# Fitting a minibinder to a strand and a helix

An exposed protein strand poses an awkward chemical problem. Its backbone offers hydrogen bonds, but water already satisfies them, so a binder has to replace that water while accommodating the surrounding side chains. At this site on the leucine-responsive regulatory protein from Bacteroidota, the strand lies beside a helical surface that mixes greasy and charged groups.

The target sequence: MELDGIDLKLLRLLQQDASLSNKELSFELNKSIAAVHERVKKLKRLGYIKKTVAILDRHKIGIGLISFSQVFLKAHTFEVLNEFEKEVAKFPEVMECYQMAGSYDFMLRIATKDMDAYHIFLRHKLAVLPQVNTVQTYFVLSETKSETAYPL

The starting 70-residue minibinder: MMEFLERKGGVLVEVKVTKDERTEKYVFADVDPDDHDDGGKRYLFYEAYAVFDMKGNLLSFVMDTKIEFN

Here is the predicted structure of the unmutated complex.
């Protein structure tokens, strides 16, 4: 089923502020509250809206460091790649894990309190994985933009 | 980041200065891996690269980790 123009406007608004009520959304879209409610329900049911979460200020909660790690595995067989992914998915420090087409196998976005916490994570969790050969980590100095909204 | 290198006993092994940048290379290692199982000895070797502008502001910090068994 294709999204219509109202569905796209709903998605744009909700990506910016998911706390908007059906009344607020109906005003923005010039639609009835009931029509908005049914459209949002449809978008959730069909999986266009996966979930709703709070986005936290990481500095206020003590997450002072974001790192990007390039992981080089010892081998590139399906089994080795799959087992690495399975283990990494368990680590709460790993915010994102991407399999890469390039010179390294995976890119990890890692959130820790500081460099000491990163080092503990590396030493105790990441580097102990039998599939891992080397890790090259770039530490974030500043964040100009960190958005969840896709361009619609 | 530089305080972390100092605490870990990072050794400055290279300085490269260009017109616009100063690059410092540090090395350090873990001398006592934490697993304590003695069945395999794991050694983590680190190379850290810090790039500064000519005013001393940090422009980049990268750390390479190589895992070796003896």
């Amino acid at each position: 089923m294709e999204l219509d123009g109202i569905d796209l406007k709903l998605l744009r608004l909700l990506q910016q502020d998911a706390s908007l009520s059906n009344k607020e959304l109906s005003f923005e879209l010039n639609k009835s509250i009931a029509a908005v409610h049914e459209r949002v329900k449809k978008l959730k049911r069909l999986g266009y809206i996966k979930k709703t979460v709070a986005i936290l200020d990481r500095h206020k909660i003590g997450i002072g460091l974001i790192s990007f790690s390039q992981v080089f595995l010892k081998a590139h067989t399906f089994e080795v790649l799959n087992e690495f992914e399975k283990e990494v998915a368990k680590f709460p420090e790993v915010m994102e894990c991407y399999q890469m087409a390039g010179s390294y196998d995976f890119m990890l976005r890692i959130a820790t309190k500081d460099m000491d916490a990163y080092h503990i994570f590396l030493r105790h969790k990441l580097a102990v994985l039998p599939q891992v050969n080397t890790v090259q980590t770039y530490f974030v100095l500043s964040e100009t933009k960190s958005e969840t909204a896709y361009p619609l | 980041m530089m305080e972390f290198l100092e605490r870990k006993g990072g050794v400055l092994v290279e300085v490269k200065v260009t017109k616009d940048e100063r690059t410092e290379k540090y090395v350090f290692a873990d001398v006592d891996p934490d697993d304590h199982d003695d069945g395999g000895k794991r050694y983590l070797f680190y190379e850290a690269y810090a790039v500064f502008d000519m005013k001393g502001n940090l422009l980049s910090f990268v750390m390479d980790t190589k895992i070796e068994f003896n």

All structures and changes in binding were predicted, not measured. In the starting model, the binder's fourth strand paired with the target's backbone between Asn133 and Phe139, while its first helix and middle strands faced the target from Met115 to Val128. Each variant was made from, and compared with, the best design so far, called the working design.

## 1. I67E

Our model suggested that I67E severely hindered recognition of the target. Ile67, on the binder's fourth strand, had rested against the target's Ala127 and Val132 and shared a backbone hydrogen bond with Asn133. Glutamate left no reliable bound structure, probably because a charge is costly to bury among nonpolar groups. Isoleucine stayed.

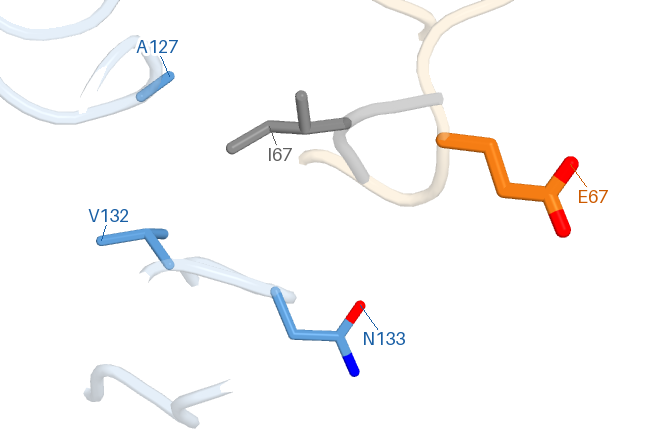
I67E beside target Ala127, Val132 and Asn133, with the old side chain in gray, the new one in orange and target residues in blue. The close-ups each come from a single predicted structure, whose polar contacts are dashed; the text counts only contacts that most of the models share.

## 2. G10A

The binder was altered by G10A, and its predicted grip tightened. Neither residue at this loop position made steady contact with the target, although elsewhere the binder's Phe61 gained packing against target Met115. Alanine restricts the backbone more than glycine and may have steadied the loop, but the contacts do not establish that. G10A joined the working design.

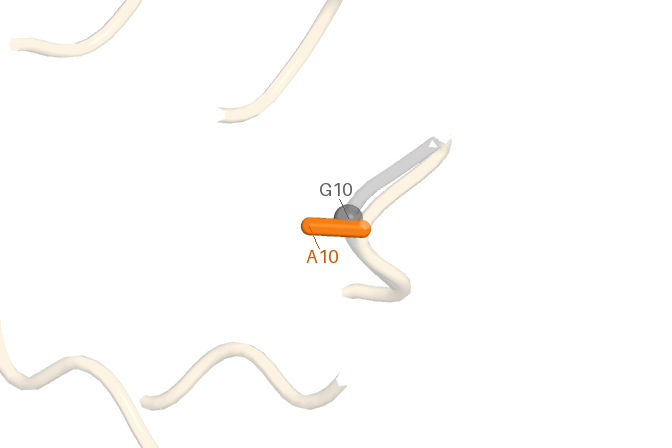
G10A, with no target residue near enough to be drawn.

## 3. I67E with Ala10 in place

The I67E variant of the updated binder lost much of its predicted affinity. Once again, isoleucine's contacts with target Ala127, Val132 and Asn133 gave way to a complex that could not be modelled with confidence. Ala10 evidently did not offset the charge, and the mutation was dropped.

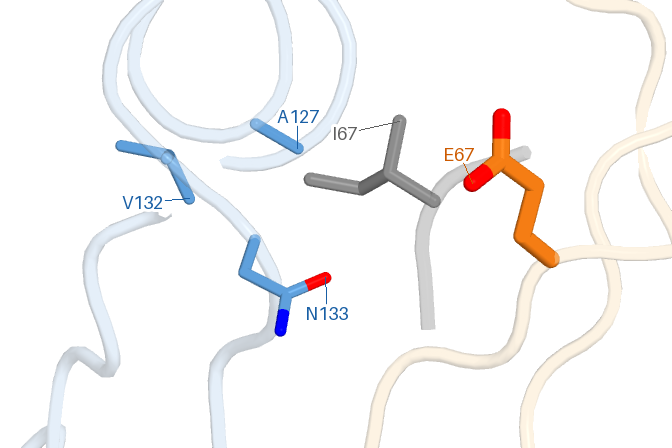
I67E with target Ala127, Val132 and Asn133.

## 4. M1R

For the M1R variant, predicted binding deteriorated sharply. The binder's first residue had nestled against target Met115 and Phe139, whereas arginine only grazed them and nearby Leu65, Val140 and Leu141. Both side chains are long and flexible, but arginine's charged tip probably suited this oily patch poorly. Met1 was retained.

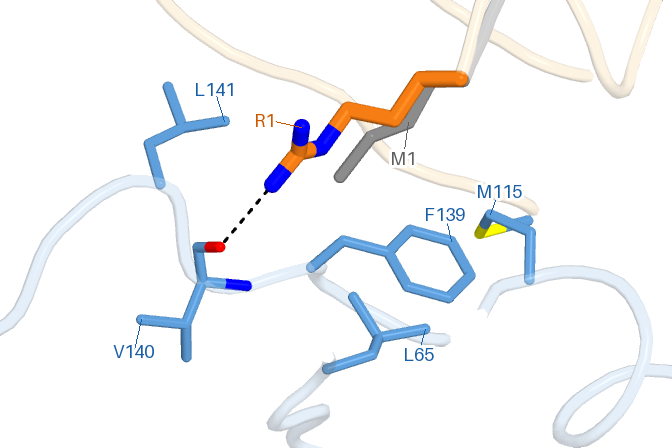
M1R near target Leu65, Met115, Phe139, Val140 and Leu141.

## 5. I67T

I67T yielded a far looser binder in the model. Threonine preserved the backbone bond to target Asn133 and the contact with Ala127, but no longer reached Val132. Losses elsewhere included the salt bridge from binder Asp30 to target Arg123. Together with the glutamate results, this suggested that the position needed nonpolar bulk as well as strand pairing. Ile67 stayed.

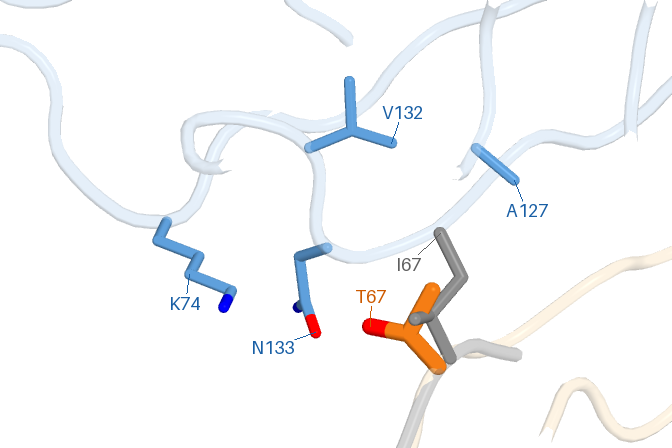
I67T among target Lys74, Ala127, Val132 and Asn133.

## 6. M63R

Our model suggested that M63R greatly impaired recognition. Met63, on the binder's fourth strand, had paired with the backbone of target Thr137 and laid its side chain against Tyr118 and Phe139. With arginine, no convincing binding arrangement emerged. Methionine can mould itself to aromatic rings, while arginine probably brought a charge with too little access to water. The mutation was discarded.

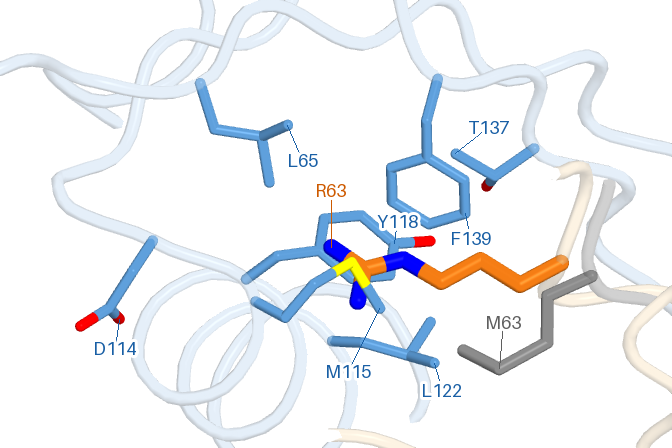
M63R laid onto the earlier design's pose, with target residues including Tyr118, Thr137 and Phe139.

## 7. F61I

The binder was altered by F61I, which loosened its predicted grip considerably. This fourth-strand position kept both its backbone bond and its packing with target Phe139, but lost touch with Met115. The hydrogen bond from binder Lys8 to target His119 also disappeared. Isoleucine is hydrophobic too, so the difficulty may have been its shape, which branches right beside the backbone. Phe61 remained.

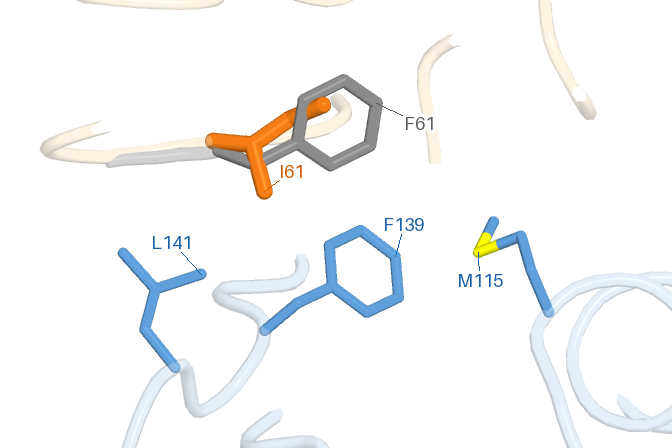
F61I beside target Met115, Phe139 and Leu141.

## 8. R42K

The R42K variant lost affinity in the prediction. From the binder's third strand, Arg42 had hydrogen-bonded to the backbone of target Ala127 and Val128 and leaned on Val128. Lysine held no lasting contact despite having the same charge. Arginine's broad, flat tip can donate hydrogen bonds in several directions, which probably mattered here, and it was kept.

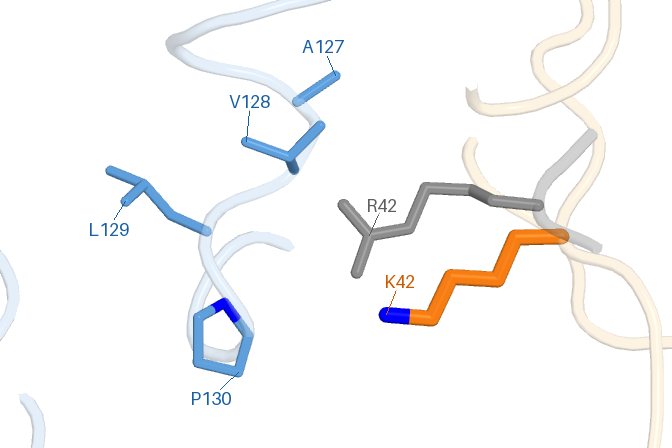
R42K alongside target Ala127, Val128, Leu129 and Pro130.

## 9. L44Q

For the L44Q variant, binding probably deteriorated a great deal. Leu44, on the binder's third strand, had lain against target Arg123 and Ala127, but with glutamine the binder could not be placed reliably. An arginine has a greasy stem beneath its charge, so this surface plausibly suited leucine better than a polar amide. Leucine stayed.

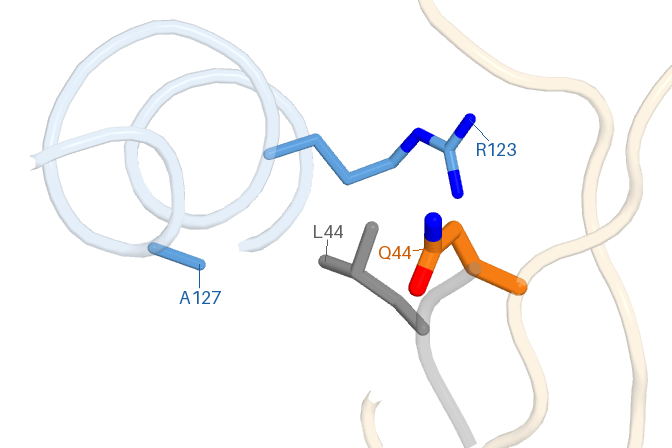
L44Q facing target Arg123 and Ala127.

## 10. L58A

L58A, applied to the working design, yielded a looser predicted binder. Leucine and alanine at this binder loop position both merely brushed target Leu141, so the contacts did not explain the loss. Leucine may have supported the binder's own fold, and it was retained.

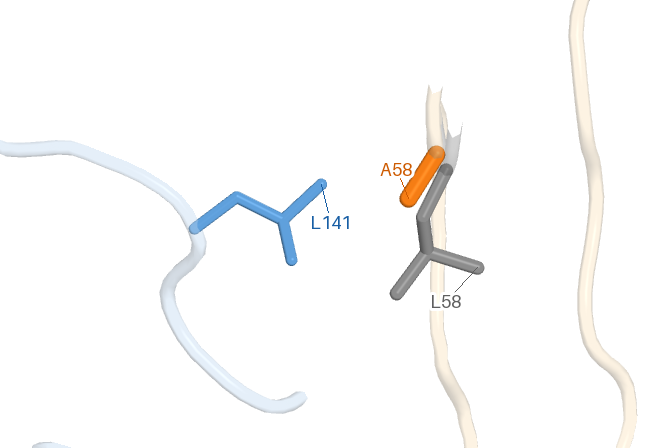
L58A near target Leu141.

## 11. L44H

Our model suggested that L44H hindered recognition. Histidine still lay against target Arg123 and Ala127. Nearby, binder Pro33 replaced Arg42 in packing against target Val128, and binder Ile67 lost contact with target Val132. A flat ring may have covered this surface better than glutamine did while remaining too polar to match leucine. The working design kept Leu44.

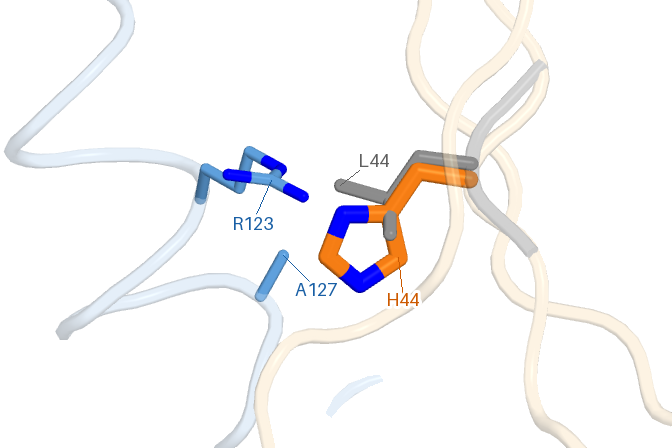
L44H facing target Arg123 and Ala127.

## 12. D35P

The binder was altered by D35P, and its modelled grip tightened. Asp35, in a binder loop, had made no stable target contact, whereas proline settled against target Val128. The binder's neighbouring His36 now bonded to the Val128 backbone and touched target Pro130, and binder Asp32 gained a salt bridge to target Arg123. In exchange, binder Arg42 let go of Val128.

Proline offers a nonpolar ring and a constrained backbone, so it may have both added packing and organised the loop. D35P was carried forward with G10A.

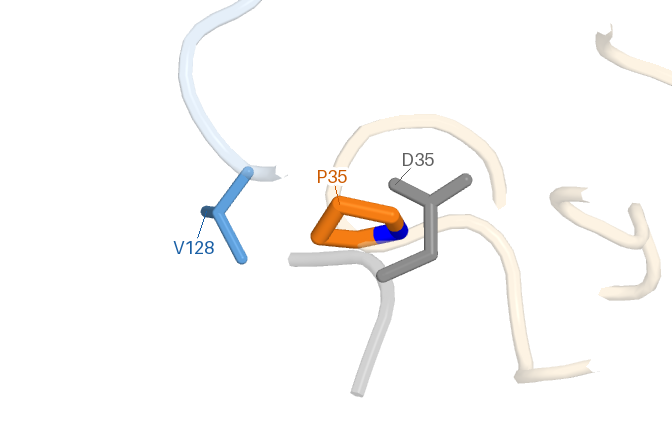
D35P beside target Val128.

## 13. R42D

The R42D variant suffered a large loss of predicted affinity. In the updated binder, Arg42 had bonded to the backbone of target Arg123 and Ala127, despite sitting near Arg123's positive charge. Aspartate made no steady contact, and several interactions gained with D35P vanished. Although opposite charges attract, aspartate is short and cannot donate hydrogen bonds to backbone carbonyls, which probably outweighed any benefit. Arg42 stayed.

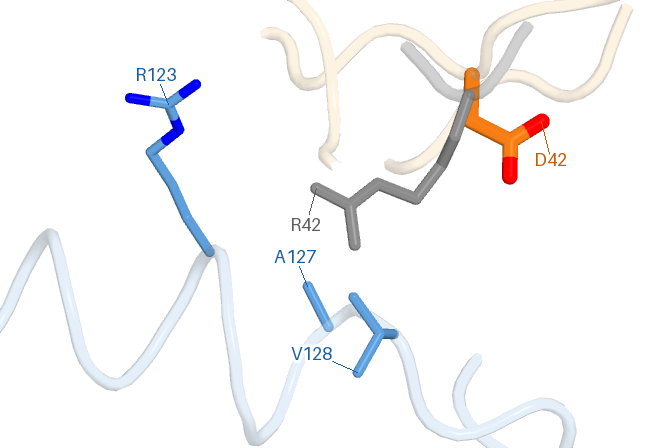
R42D with target Arg123, Ala127 and Val128.

## 14. F69R

For the F69R variant, binding probably persisted about unchanged. Phe69, near the binder's end, had only skimmed target Lys74. Arginine bonded to the backbone of target Ala127, Leu129 and Val132 and rested on Pro130, but brought a like charge close to Lys74. That repulsion, along with reshuffled contacts around target Val128, may have cancelled the gains. The mutation was not adopted.

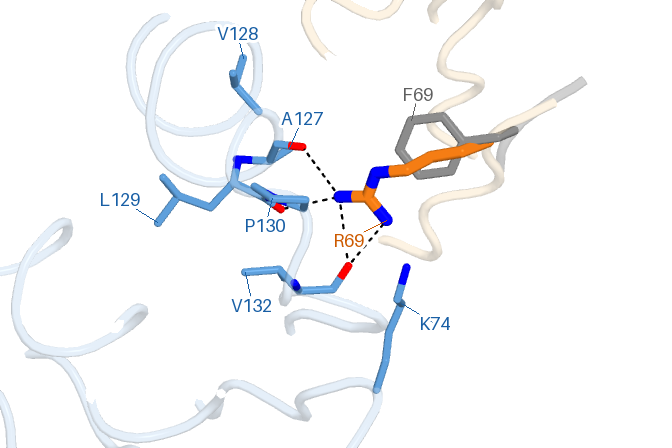
F69R among target residues including Lys74, Ala127, Leu129, Pro130 and Val132.

## 15. F61L

F61L yielded a binder predicted to be roughly equivalent to the working design. Like isoleucine earlier, leucine kept the backbone bond and packing with target Phe139 while losing Met115, so that loss alone was unlikely to explain F61I. Binder Met1 also gained contact with target Leu141. Leucine branches farther from the backbone and may have fitted more easily, though the two mutations were made in different working designs. Phe61 was kept.

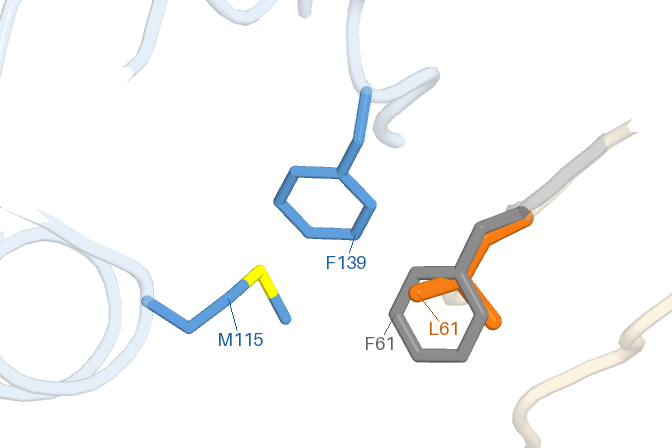
F61L beside target Met115 and Phe139.

## 16. F4I

Our model suggested that F4I weakened recognition. Phe4, on the binder's first helix, had spanned target Met115, Asp116 and His119. Isoleucine no longer reached Asp116, and other losses included the hydrogen bond from binder Lys8 to target His119. The broad ring probably seated the helix better than a compact, branched side chain. Phenylalanine remained.

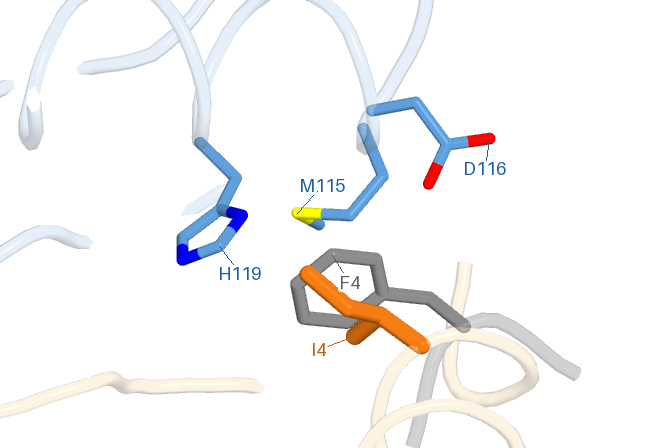
F4I opposite target Met115, Asp116 and His119.

## 17. T65K

The binder was altered by T65K, and its computed grip slackened drastically. Thr65, on the binder's fourth strand, had sat against target Leu122 and paired with the backbone of Val135. Lysine gave no trustworthy model of the complex, probably because a long, charged side chain could not fit where threonine had. Thr65 stayed.

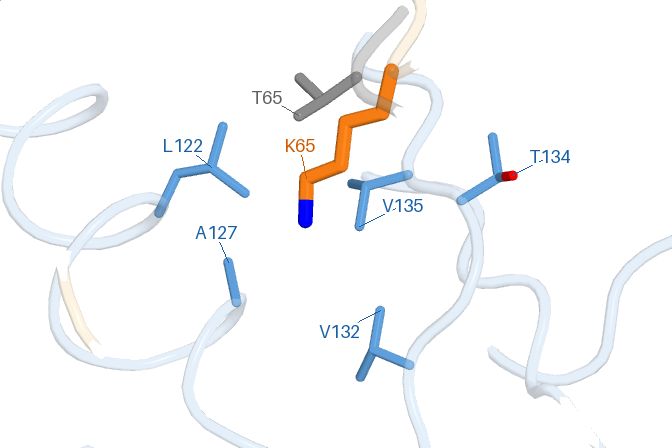
T65K laid onto the earlier design's pose, with target Leu122, Ala127, Val132, Thr134 and Val135.

## 18. K66N

The K66N variant roughly kept its predicted affinity. The binder's Lys66 had made only glancing contact with target Asn133 and Thr134, while asparagine formed a hydrogen bond to Thr134. Side chains alternate sides along a strand, so this one likely faced away from the packed surface, where a new bond would simply replace one to water. The mutation was not carried forward.

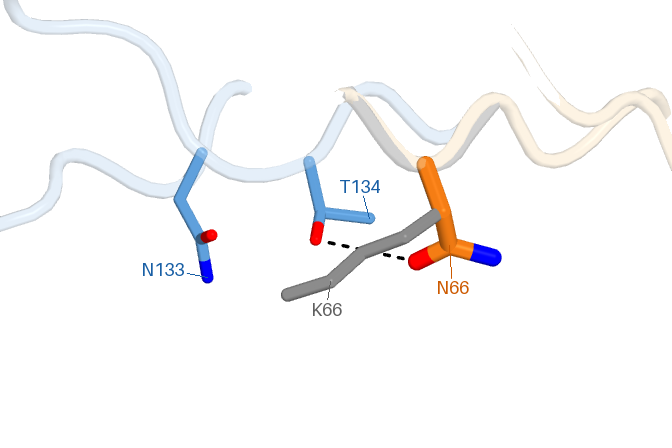
K66N next to target Asn133 and Thr134.

## 19. F4S

For the F4S variant, binding probably deteriorated. Serine still touched target Met115 and hydrogen-bonded to Asp116, but lost the ring's contact with His119. New interactions elsewhere, including a salt bridge from binder Lys8 to target Asp116, apparently did not compensate. As with F4I, a smaller residue seemed to cover the target helix less well, and Phe4 was retained.

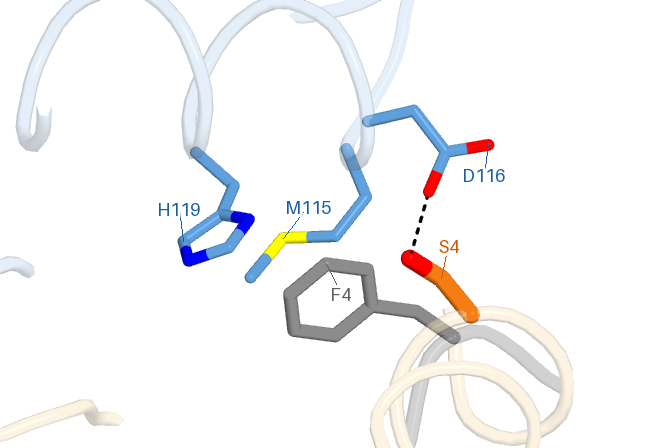
F4S opposite target Met115, Asp116 and His119.

## The final design

The best design in the series combined G10A/D35P and was predicted to bind far better than the starting one.

Its sequence: MMEFLERKGAVLVEVKVTKDERTEKYVFADVDPDPHDDGGKRYLFYEAYAVFDMKGNLLSFVMDTKIEFN

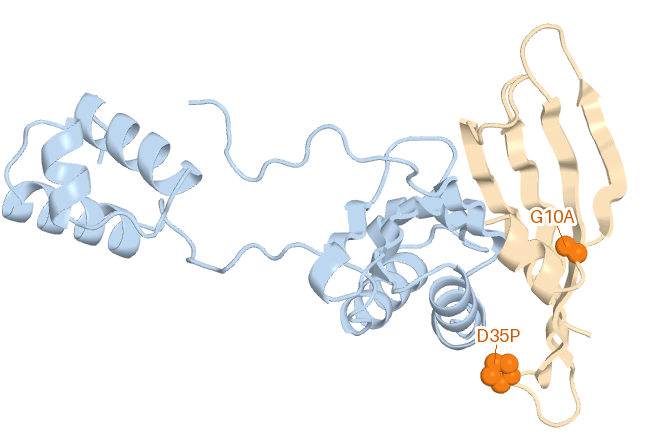
The whole final complex, with the target in pale blue, the binder in pale orange and the G10A/D35P side chains as orange spheres.

## What this target wants from a binder

The predictions favoured a binder strand paired with the target's backbone from Asn133 to Phe139 and supported by closely fitting, uncharged side chains. That meant nonpolar Ile67 against target Ala127 and Val132, compact Thr65 against target Leu122, and pliable Met63 against target Tyr118 and Phe139. Binder position 61 accepted phenylalanine or leucine, while isoleucine fared poorly.

Across the target's helical surface, the models preferred a greasy binder Met1 beside Met115, aromatic Phe4 over Met115 and His119, and Leu44 against Arg123 and Ala127. Binder position 42 did best with arginine, apparently for its hydrogen bonds to the target backbone. In the binder's loops, the predictions favoured the less flexible Ala10 and Pro35, along with the bulk of Leu58.

The changes to avoid, on this evidence, were charges at binder positions 1, 63, 65 and 67, polar replacements for Leu44 or Ile67, and smaller residues in place of Phe4. Positions 66 and 69 tolerated the substitutions tried, but extra hydrogen bonds there brought no clear gain in predicted binding.